# Designing a minibinder for an Alteromonas EAL domain protein

A binder for this site on an EAL domain-containing protein from Alteromonas has to cover a surface of mixed chemistry. A loop of mostly small residues lies beside helices bearing aliphatic, aromatic and charged side chains. The problem is to shield the nonpolar parts from water while leaving the polar groups either solvated or paired.

Target sequence: MPIREISEAFTIDDIVPYFQPIVDLHSQGVWRYECLARLITQGDKTFLPSEFLYLLEREHHVNTLAANMFVQCASYFRDVNIPWNINITANDLHNDELIHTLITHLASYPNPERVSIEVTASTALSNPKQLMTFIDKSMHAGLGVFIDNVGSCPGNIRALMSVPVRGIKLAGGLIRHYDEQDAVREYVDYLLGMCEQHSINVIAEHVEDELLLERVKRLPIRYAQGYVFSPPMANVRQAQQRH

Starting binder, a helical protein of 71 residues: SSFPKTEAFPDKLDFALSLLMYVYNNEEDFDDSDFESELREQFGDDISDEELRYILSYVRRLFKFFKAQRQ

Backbone model:
Amino acid sequence: MPIREISEAFTIDDIVPYFQPIVDLHSQGVWRYECLARLITQGDKTFLPSEFLYLLEREHHVNTLAANMFVQCASYFRDVNIPWNINITANDLHNDELIHTLITHLASYPNPERVSIEVTASTALSNPKQLMTFIDKSMHAGLGVFIDNVGSCPGNIRALMSVPVRGIKLAGGLIRHYDEQDAVREYVDYLLGMCEQHSINVIAEHVEDELLLERVKRLPIRYAQGYVFSPPMANVRQAQQRH
Amino acid sequence: SSFPKTEAFPDKLDFALSLLMYVYNNEEDFDDSDFESELREQFGDDISDEELRYILSYVRRLFKFFKAQRQ
Repeated sequence: MPIREISEAFTIDDIVPYFQPIVDLHSQGVWRYECLARLITQGDKTFLPSEFLYLLEREHHVNTLAANMFVQCASYFRDVNIPWNINITANDLHNDELIHTLITHLASYPNPERVSIEVTASTALSNPKQLMTFIDKSMHAGLGVFIDNVGSCPGNIRALMSVPVRGIKLAGGLIRHYDEQDAVREYVDYLLGMCEQHSINVIAEHVEDELLLERVKRLPIRYAQGYVFSPPMANVRQAQQRH
Repeated sequence: SSFPKTEAFPDKLDFALSLLMYVYNNEEDFDDSDFESELREQFGDDISDEELRYILSYVRRLFKFFKAQRQ
């Protein structure tokens, strides 16, 4: 997606969740939703975090994004018992106000164990102590953890497995090269073996086409997410439709 | 191709992957001599020449793969 300049004024209230299903490849049903921030301007243009985050950082508003997304998603799924994930950044791991918001809401939330946060592999590997402190503070509230973007860059796989995660998300682009490059095959095999040993769920992410989906199905990977199933959509009825 | 037993020496492999992440984030090119020196400094006599050659070949190929994906 090319990065576009944002010429319209906006506020934090213009940033809303879109939903993308994570599909159980065994049942073909939705296992959970990832909630993805989108900036919607008056011109009906939709912008991605890569396109608007720098503006929030410049105005010192980035620290409110995760809390705003959490509150909106918690409201959206309150009476629909479907698991959902929100993304948090390295800065969010230091944010006591965010942690308080999460704990307070989850204490009265129906089935709070269905809520998880996602952090990138890079964030987890670069901030291990702070991530564990965040988990320790939020675990009693039922909050789960996923590590995403695994395999988008090299990293210590055993260090990732030391985090008490509910699952990991493995880049579909890495899987696409599984049969083409022996170093990639070795890396993927090692990672999947470690996940099996630790009973960690694996999601193949960015599965964009049927060819890649068929590769994913030949590996010990139970869940998948990507355009082949649905792009992120403004509501879950649209996202549930299969292609 | 089947890489043998990457799991046979997990502490050494894990260190090498951590070092690879650092090199990937901070360097334009992979320097075999510098990487080898770091492995030898960390493990001394505990890393064999065979293990060292295997790890260097593996991480060099991963480095090239991940750098190519950035473009």

All structures and binding outcomes described here are computational predictions, not measurements.

In the starting model, binder helix 1 lies along the target's C153 to R158 stretch and reaches its Y187 and Y190. Binder helix 3 meets the target helix carrying A183, E186 and Y187. Each round edits the parent sequence, meaning the best design up to that point, and is judged against it.

## Round 1: F3I

F3I is predicted to be neutral, and the parent sequence stays as it is. Binder F3, in the N-terminal loop, rests against target E186, whereas isoleucine finds no lasting partner. Binder D14 also loses its packing against target N156. Neither contact seems to contribute much.

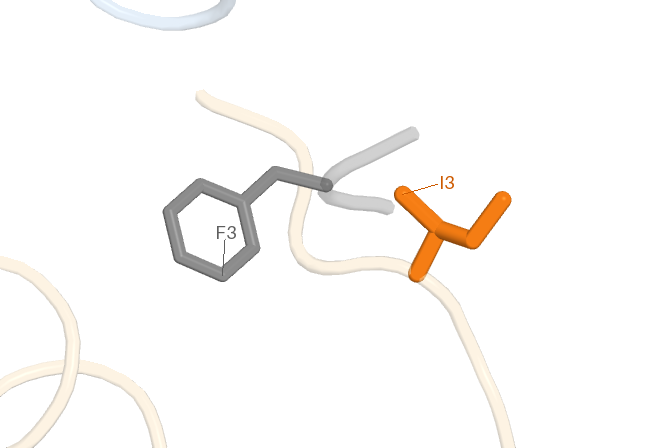
F3I, with the old binder overlaid on the new pose, the old side chain gray and the new one orange; target residues, blue in close-ups, are too distant to appear here. Each close-up shows one of several predicted models, with close polar atoms joined by dashes; only those that persist from model to model count as bonds in the text.

## Round 2: M21R

With M21R the modelled interface deteriorates, so methionine stays. On binder helix 1, M21 lies against target L125, P154 and G155. Arginine keeps these neighbours and adds hydrogen bonds to target S126 and the backbone of S122. Binder D14 meanwhile trades a backbone hydrogen bond with target N156 for one to the I157 backbone, and comes against Y190. The new bonds probably fail to repay the cost of drawing a charged group out of water into a largely nonpolar patch.

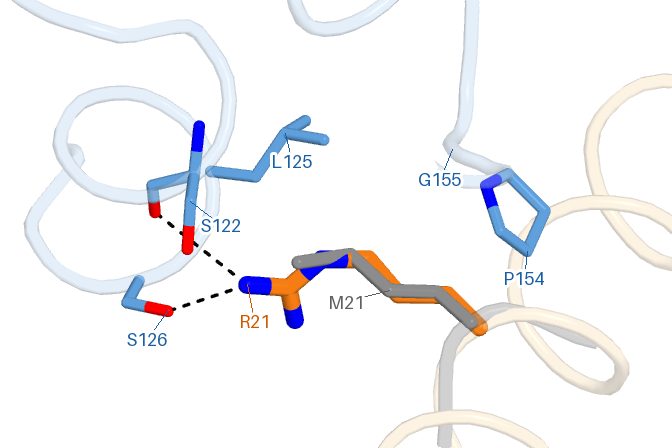
M21R with target S122, L125, S126, P154 and G155.

## Round 3: L62D

L62D is predicted to be severely damaging and is discarded. Binder L62, on helix 3, sits against target A183 and Y187. With aspartate the binder cannot be placed reliably, so there are no new contacts to interpret. A short, charged side chain is presumably a poor substitute for leucine beside a methyl group and an aromatic ring.

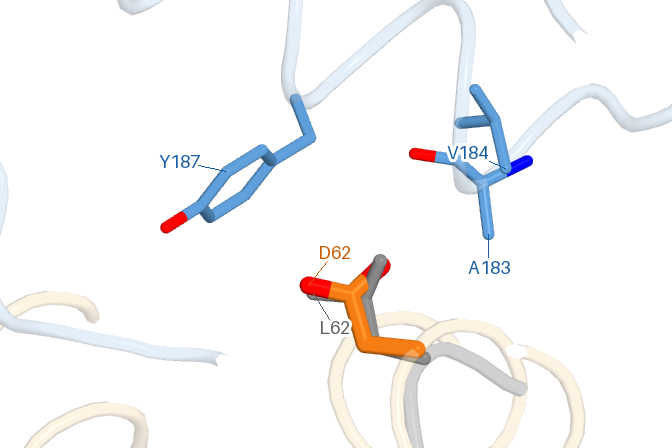
L62D overlaid on the earlier design's pose, with target A183, V184 and Y187.

## Round 4: Y24E

Y24E is expected to hurt, and the parent sequence keeps its tyrosine. Binder Y24, on helix 1, covers C153 and P154 in the target loop, while glutamate reaches only P154. Aromatic rings pair well with proline and cysteine, so the loss may come from replacing a broad, flat face with a narrower, charged group.

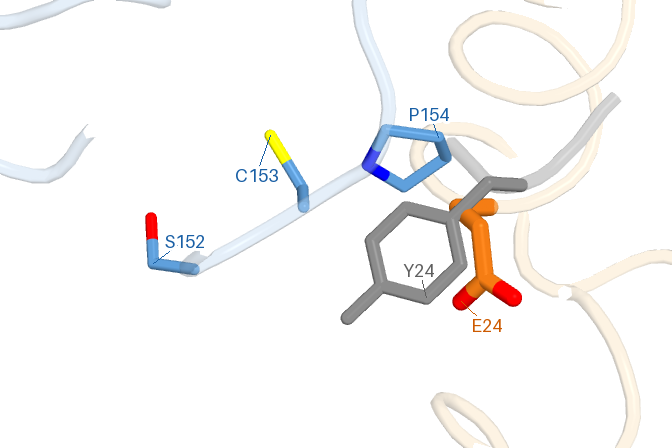
Y24E beside target S152, C153 and P154.

## Round 5: S2N

S2N is predicted to be tolerated, but offers no gain and is not carried forward. Binder S2, in the N-terminal loop, only grazes target E186, and asparagine makes no persistent contact. That marginal touch appears dispensable.

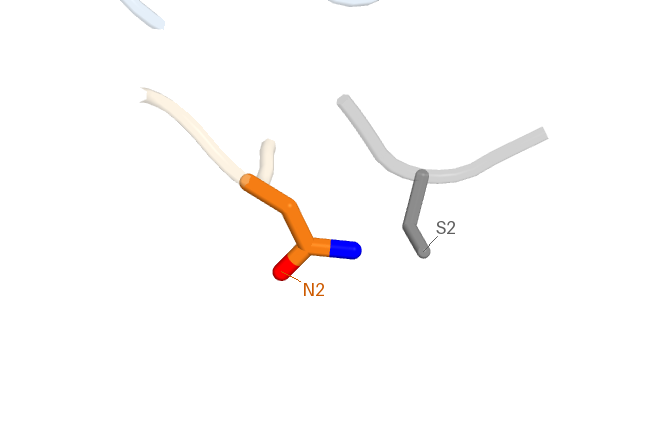
S2N, with the old binder overlaid on the new pose and no target residue near enough to draw.

## Round 6: E7D

E7D leaves the modelled interface about as good as before, and E7 stays. Neither acid, at this position in binder helix 1, engages the target steadily. Shortening the side chain by a methylene group preserves the charge and removes no evident interaction.

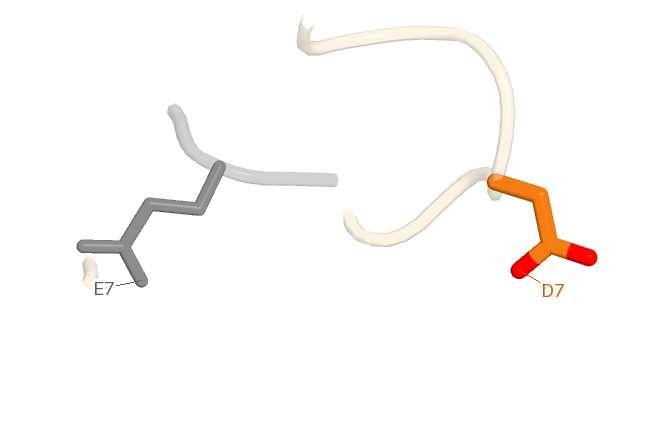
E7D, with the old binder superposed on the new pose and no target residue in range.

## Round 7: L62V

L62V is predicted to be strongly deleterious, so leucine is retained. In the parent sequence L62 contacts target A183 and Y187, but the valine variant has no trustworthy bound arrangement. Valine is nonpolar, so charge alone cannot account for both results at this position. Valine and aspartate each offer less nonpolar reach than leucine and are less favorable in a helix, and either shortcoming could matter.

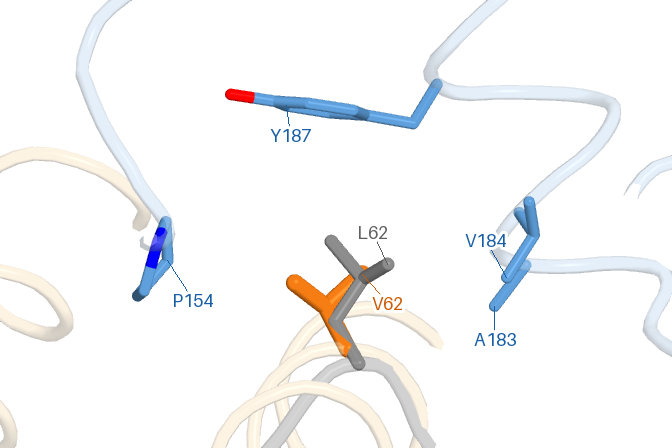
L62V with target P154, A183, V184 and Y187.

## Round 8: S2G

S2G is predicted to be damaging and is dropped. Glycine loses the faint contact between binder S2 and target E186, but asparagine loses it too without penalty, so the contacts do not explain the result. Added flexibility in the binder's N-terminal backbone is one possibility.

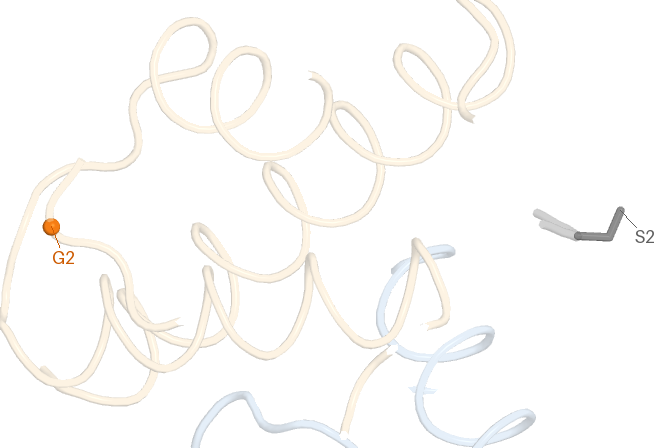
S2G, with the old binder overlaid on the new pose and no target residue close enough to show.

## Round 9: Y58L

With Y58L the modelled interface improves, and the variant becomes the parent sequence. On binder helix 3, Y58 lies against target A183 and E186 and hydrogen bonds to the backbone of Y187. Leucine gives up that bond but keeps the packing. Elsewhere, binder Y54 settles against target E186 and binder F66 against target Y187, while binder F3 leaves E186.

A smaller side chain that favors a helix may let helix 3 seat more comfortably. The tyrosine's hydrogen bond, at any rate, appears unnecessary.

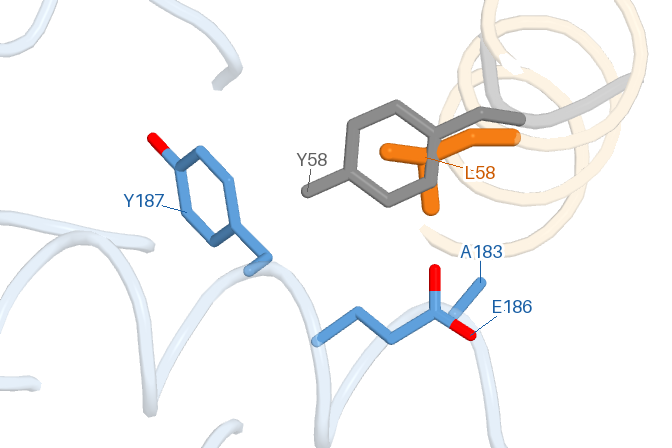
Y58L beside target A183, E186 and Y187.

## Round 10: L17G

L17G is expected to hurt badly and is rejected. Binder L17, on helix 1, leans on the ring of target Y187. Glycine merely brushes target G155 and N156, and binder D14 loses its packing against target Y190. Removing the side chain probably leaves a gap in the nonpolar contact, and glycine may also loosen the helix.

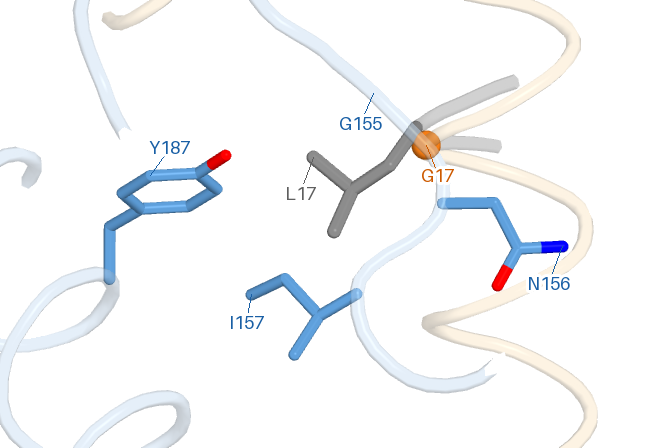
L17G with target G155, N156, I157 and Y187.

## Round 11: M21F

M21F is predicted to be neutral, so the parent sequence is unchanged. Like methionine, phenylalanine touches target L125 and P154, though it exchanges G155 for C153. Binder F3 gains contact with target Y190, and binder Y54 loses its packing against target E186. Set beside M21R, this suggests that the patch cares more about nonpolar character than about exact shape.

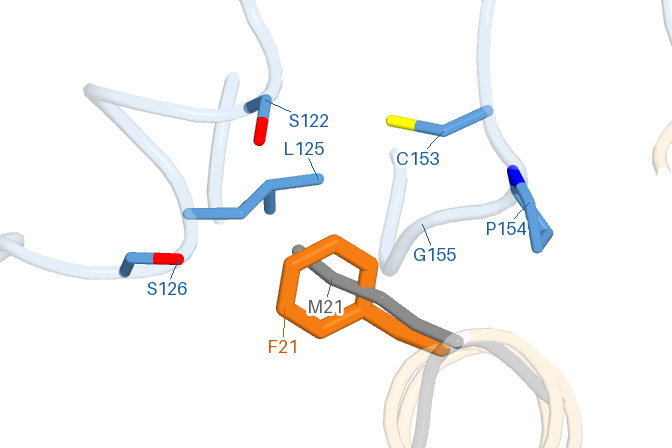
M21F among target S122, L125, S126, C153, P154 and G155.

## Round 12: P10L

P10L is predicted to be beneficial and joins Y58L in the parent sequence. Binder P10, early in helix 1, only skims target R158 and Y190. Leucine lies against both and makes a backbone hydrogen bond to R158. Binder E7 also gains a salt bridge with target R158, while binder Y54 loses its packing against target E186.

Leucine's longer reach plausibly covers the tyrosine ring and the aliphatic stem of the arginine. Replacing proline may also let the backbone adjust around the arginine's charged end, and this edit cannot separate the two effects.

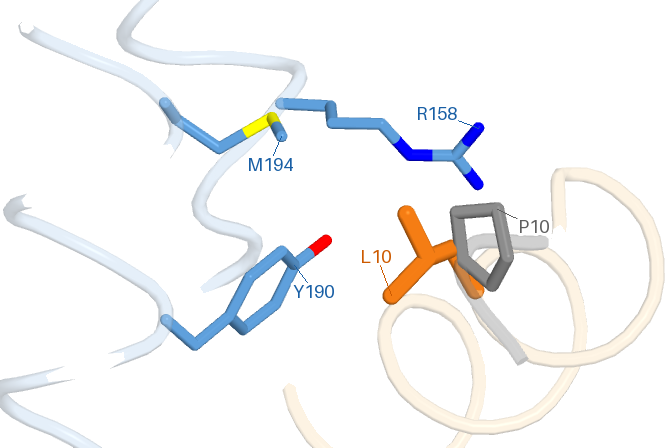
P10L with target R158, Y190 and M194.

## Round 13: Y54W

Y54W is predicted to be tolerated, without an advantage that would carry it forward. In the current parent sequence, Y54 on helix 3 hydrogen bonds to target E186. Tryptophan rests against that glutamate instead, and binder K5 forms a salt bridge to it. The lost and gained interactions may roughly cancel, or all may be minor.

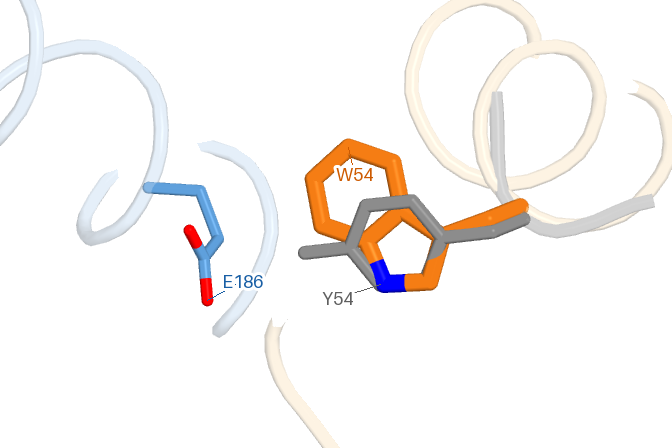
Y54W next to target E186.

## Round 14: Y24W

The modelled interface deteriorates with Y24W, and tyrosine stays. Tryptophan contacts target C153 and P154 just as tyrosine does, but other parts of helix 1 change. Binder L10 loses its backbone hydrogen bond to target R158, binder D14 loses its packing against target Y190, and binder L17 shifts from target I157 to N156. The larger ring may nudge the helix out of its preferred position. Together with Y24E, this suggests that both size and chemistry matter here.

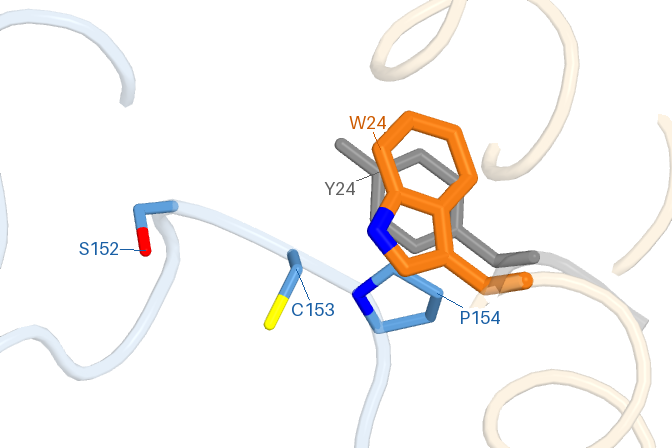
Y24W beside target S152, C153 and P154.

## Round 15: M21F

M21F, now in a parent sequence containing L10, is again predicted to be neutral and is not adopted. Phenylalanine keeps methionine's contacts with target L125 and P154, gives up G155, and adds S122 and C153. Binder L17 loses contact with target I157. The same outcome in two backgrounds supports the idea that either nonpolar side chain serves.

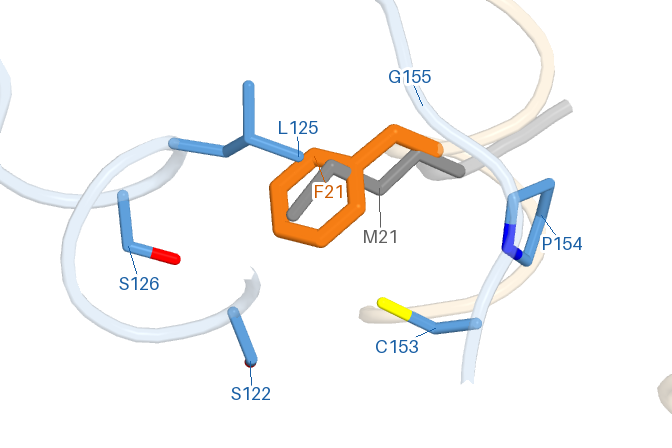
M21F with target S122, L125, S126, C153, P154 and G155.

## Round 16: E38A

E38A is expected neither to help nor to hurt, and glutamate is kept. The position lies on binder helix 2, where neither side chain has a stable contact with the target. That probably explains why removing the charge matters so little.

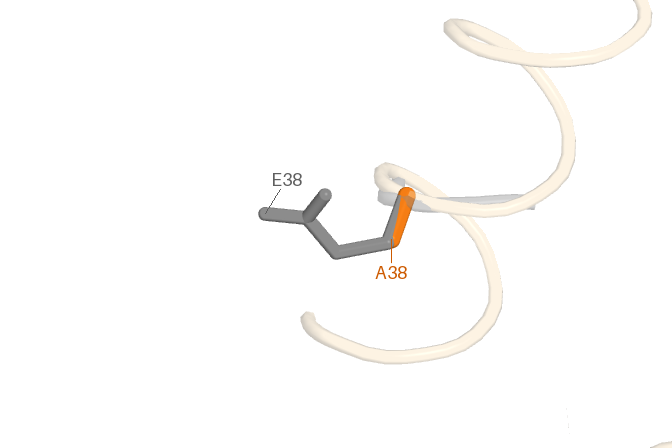
E38A, with no target residue near enough to draw.

## The resulting design

The best design is Y58L+P10L, reached in round 12. Its interface is modelled with confidence and is predicted to be far better than that of the starting binder.

Final sequence: SSFPKTEAFLDKLDFALSLLMYVYNNEEDFDDSDFESELREQFGDDISDEELRYILSLVRRLFKFFKAQRQ

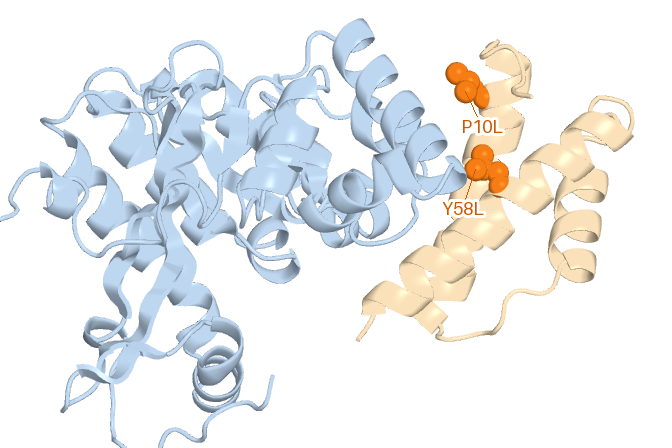
The whole final complex, with the target pale blue, the binder pale orange and the side chains changed by P10L+Y58L as orange spheres.

## What this target wants from a binder

The predictions favor a well-fitted nonpolar center around target A183, Y187 and I157, supplied by leucines at binder positions 17 and 62. The largest predicted losses come from glycine at 17 and from aspartate or valine at 62. Leucine is also favored over tyrosine at binder position 58, beside target A183 and E186, and over proline at position 10, beside target R158 and Y190.

Around target P154, the models prefer methionine or phenylalanine to arginine at binder position 21, and tyrosine to either glutamate or tryptophan at 24. Binder L20 and F66 also cover this loop, and binder F65 meets target L174, H177 and V184, although no round tests those three binder residues.

The polar part of the final model centers on target R158, which pairs with binder E7, D11 and D14. Binder D14 also hydrogen bonds to target Y190 and the I157 backbone, binder S18 bonds to target N156, and binder R61 pairs with target D182. The individual worth of these interactions is untested. The edits tried at binder positions 2, 3, 7, 38 and 54 bring no predicted gain, and glycine at 2 is unfavorable.

Overall, the predictions favor nonpolar side chains of matching size, with acidic partners near target R158. They disfavor shortening the central leucines, enlarging the ring at binder position 24, and placing charge against the nonpolar patches, even when it brings extra hydrogen bonds.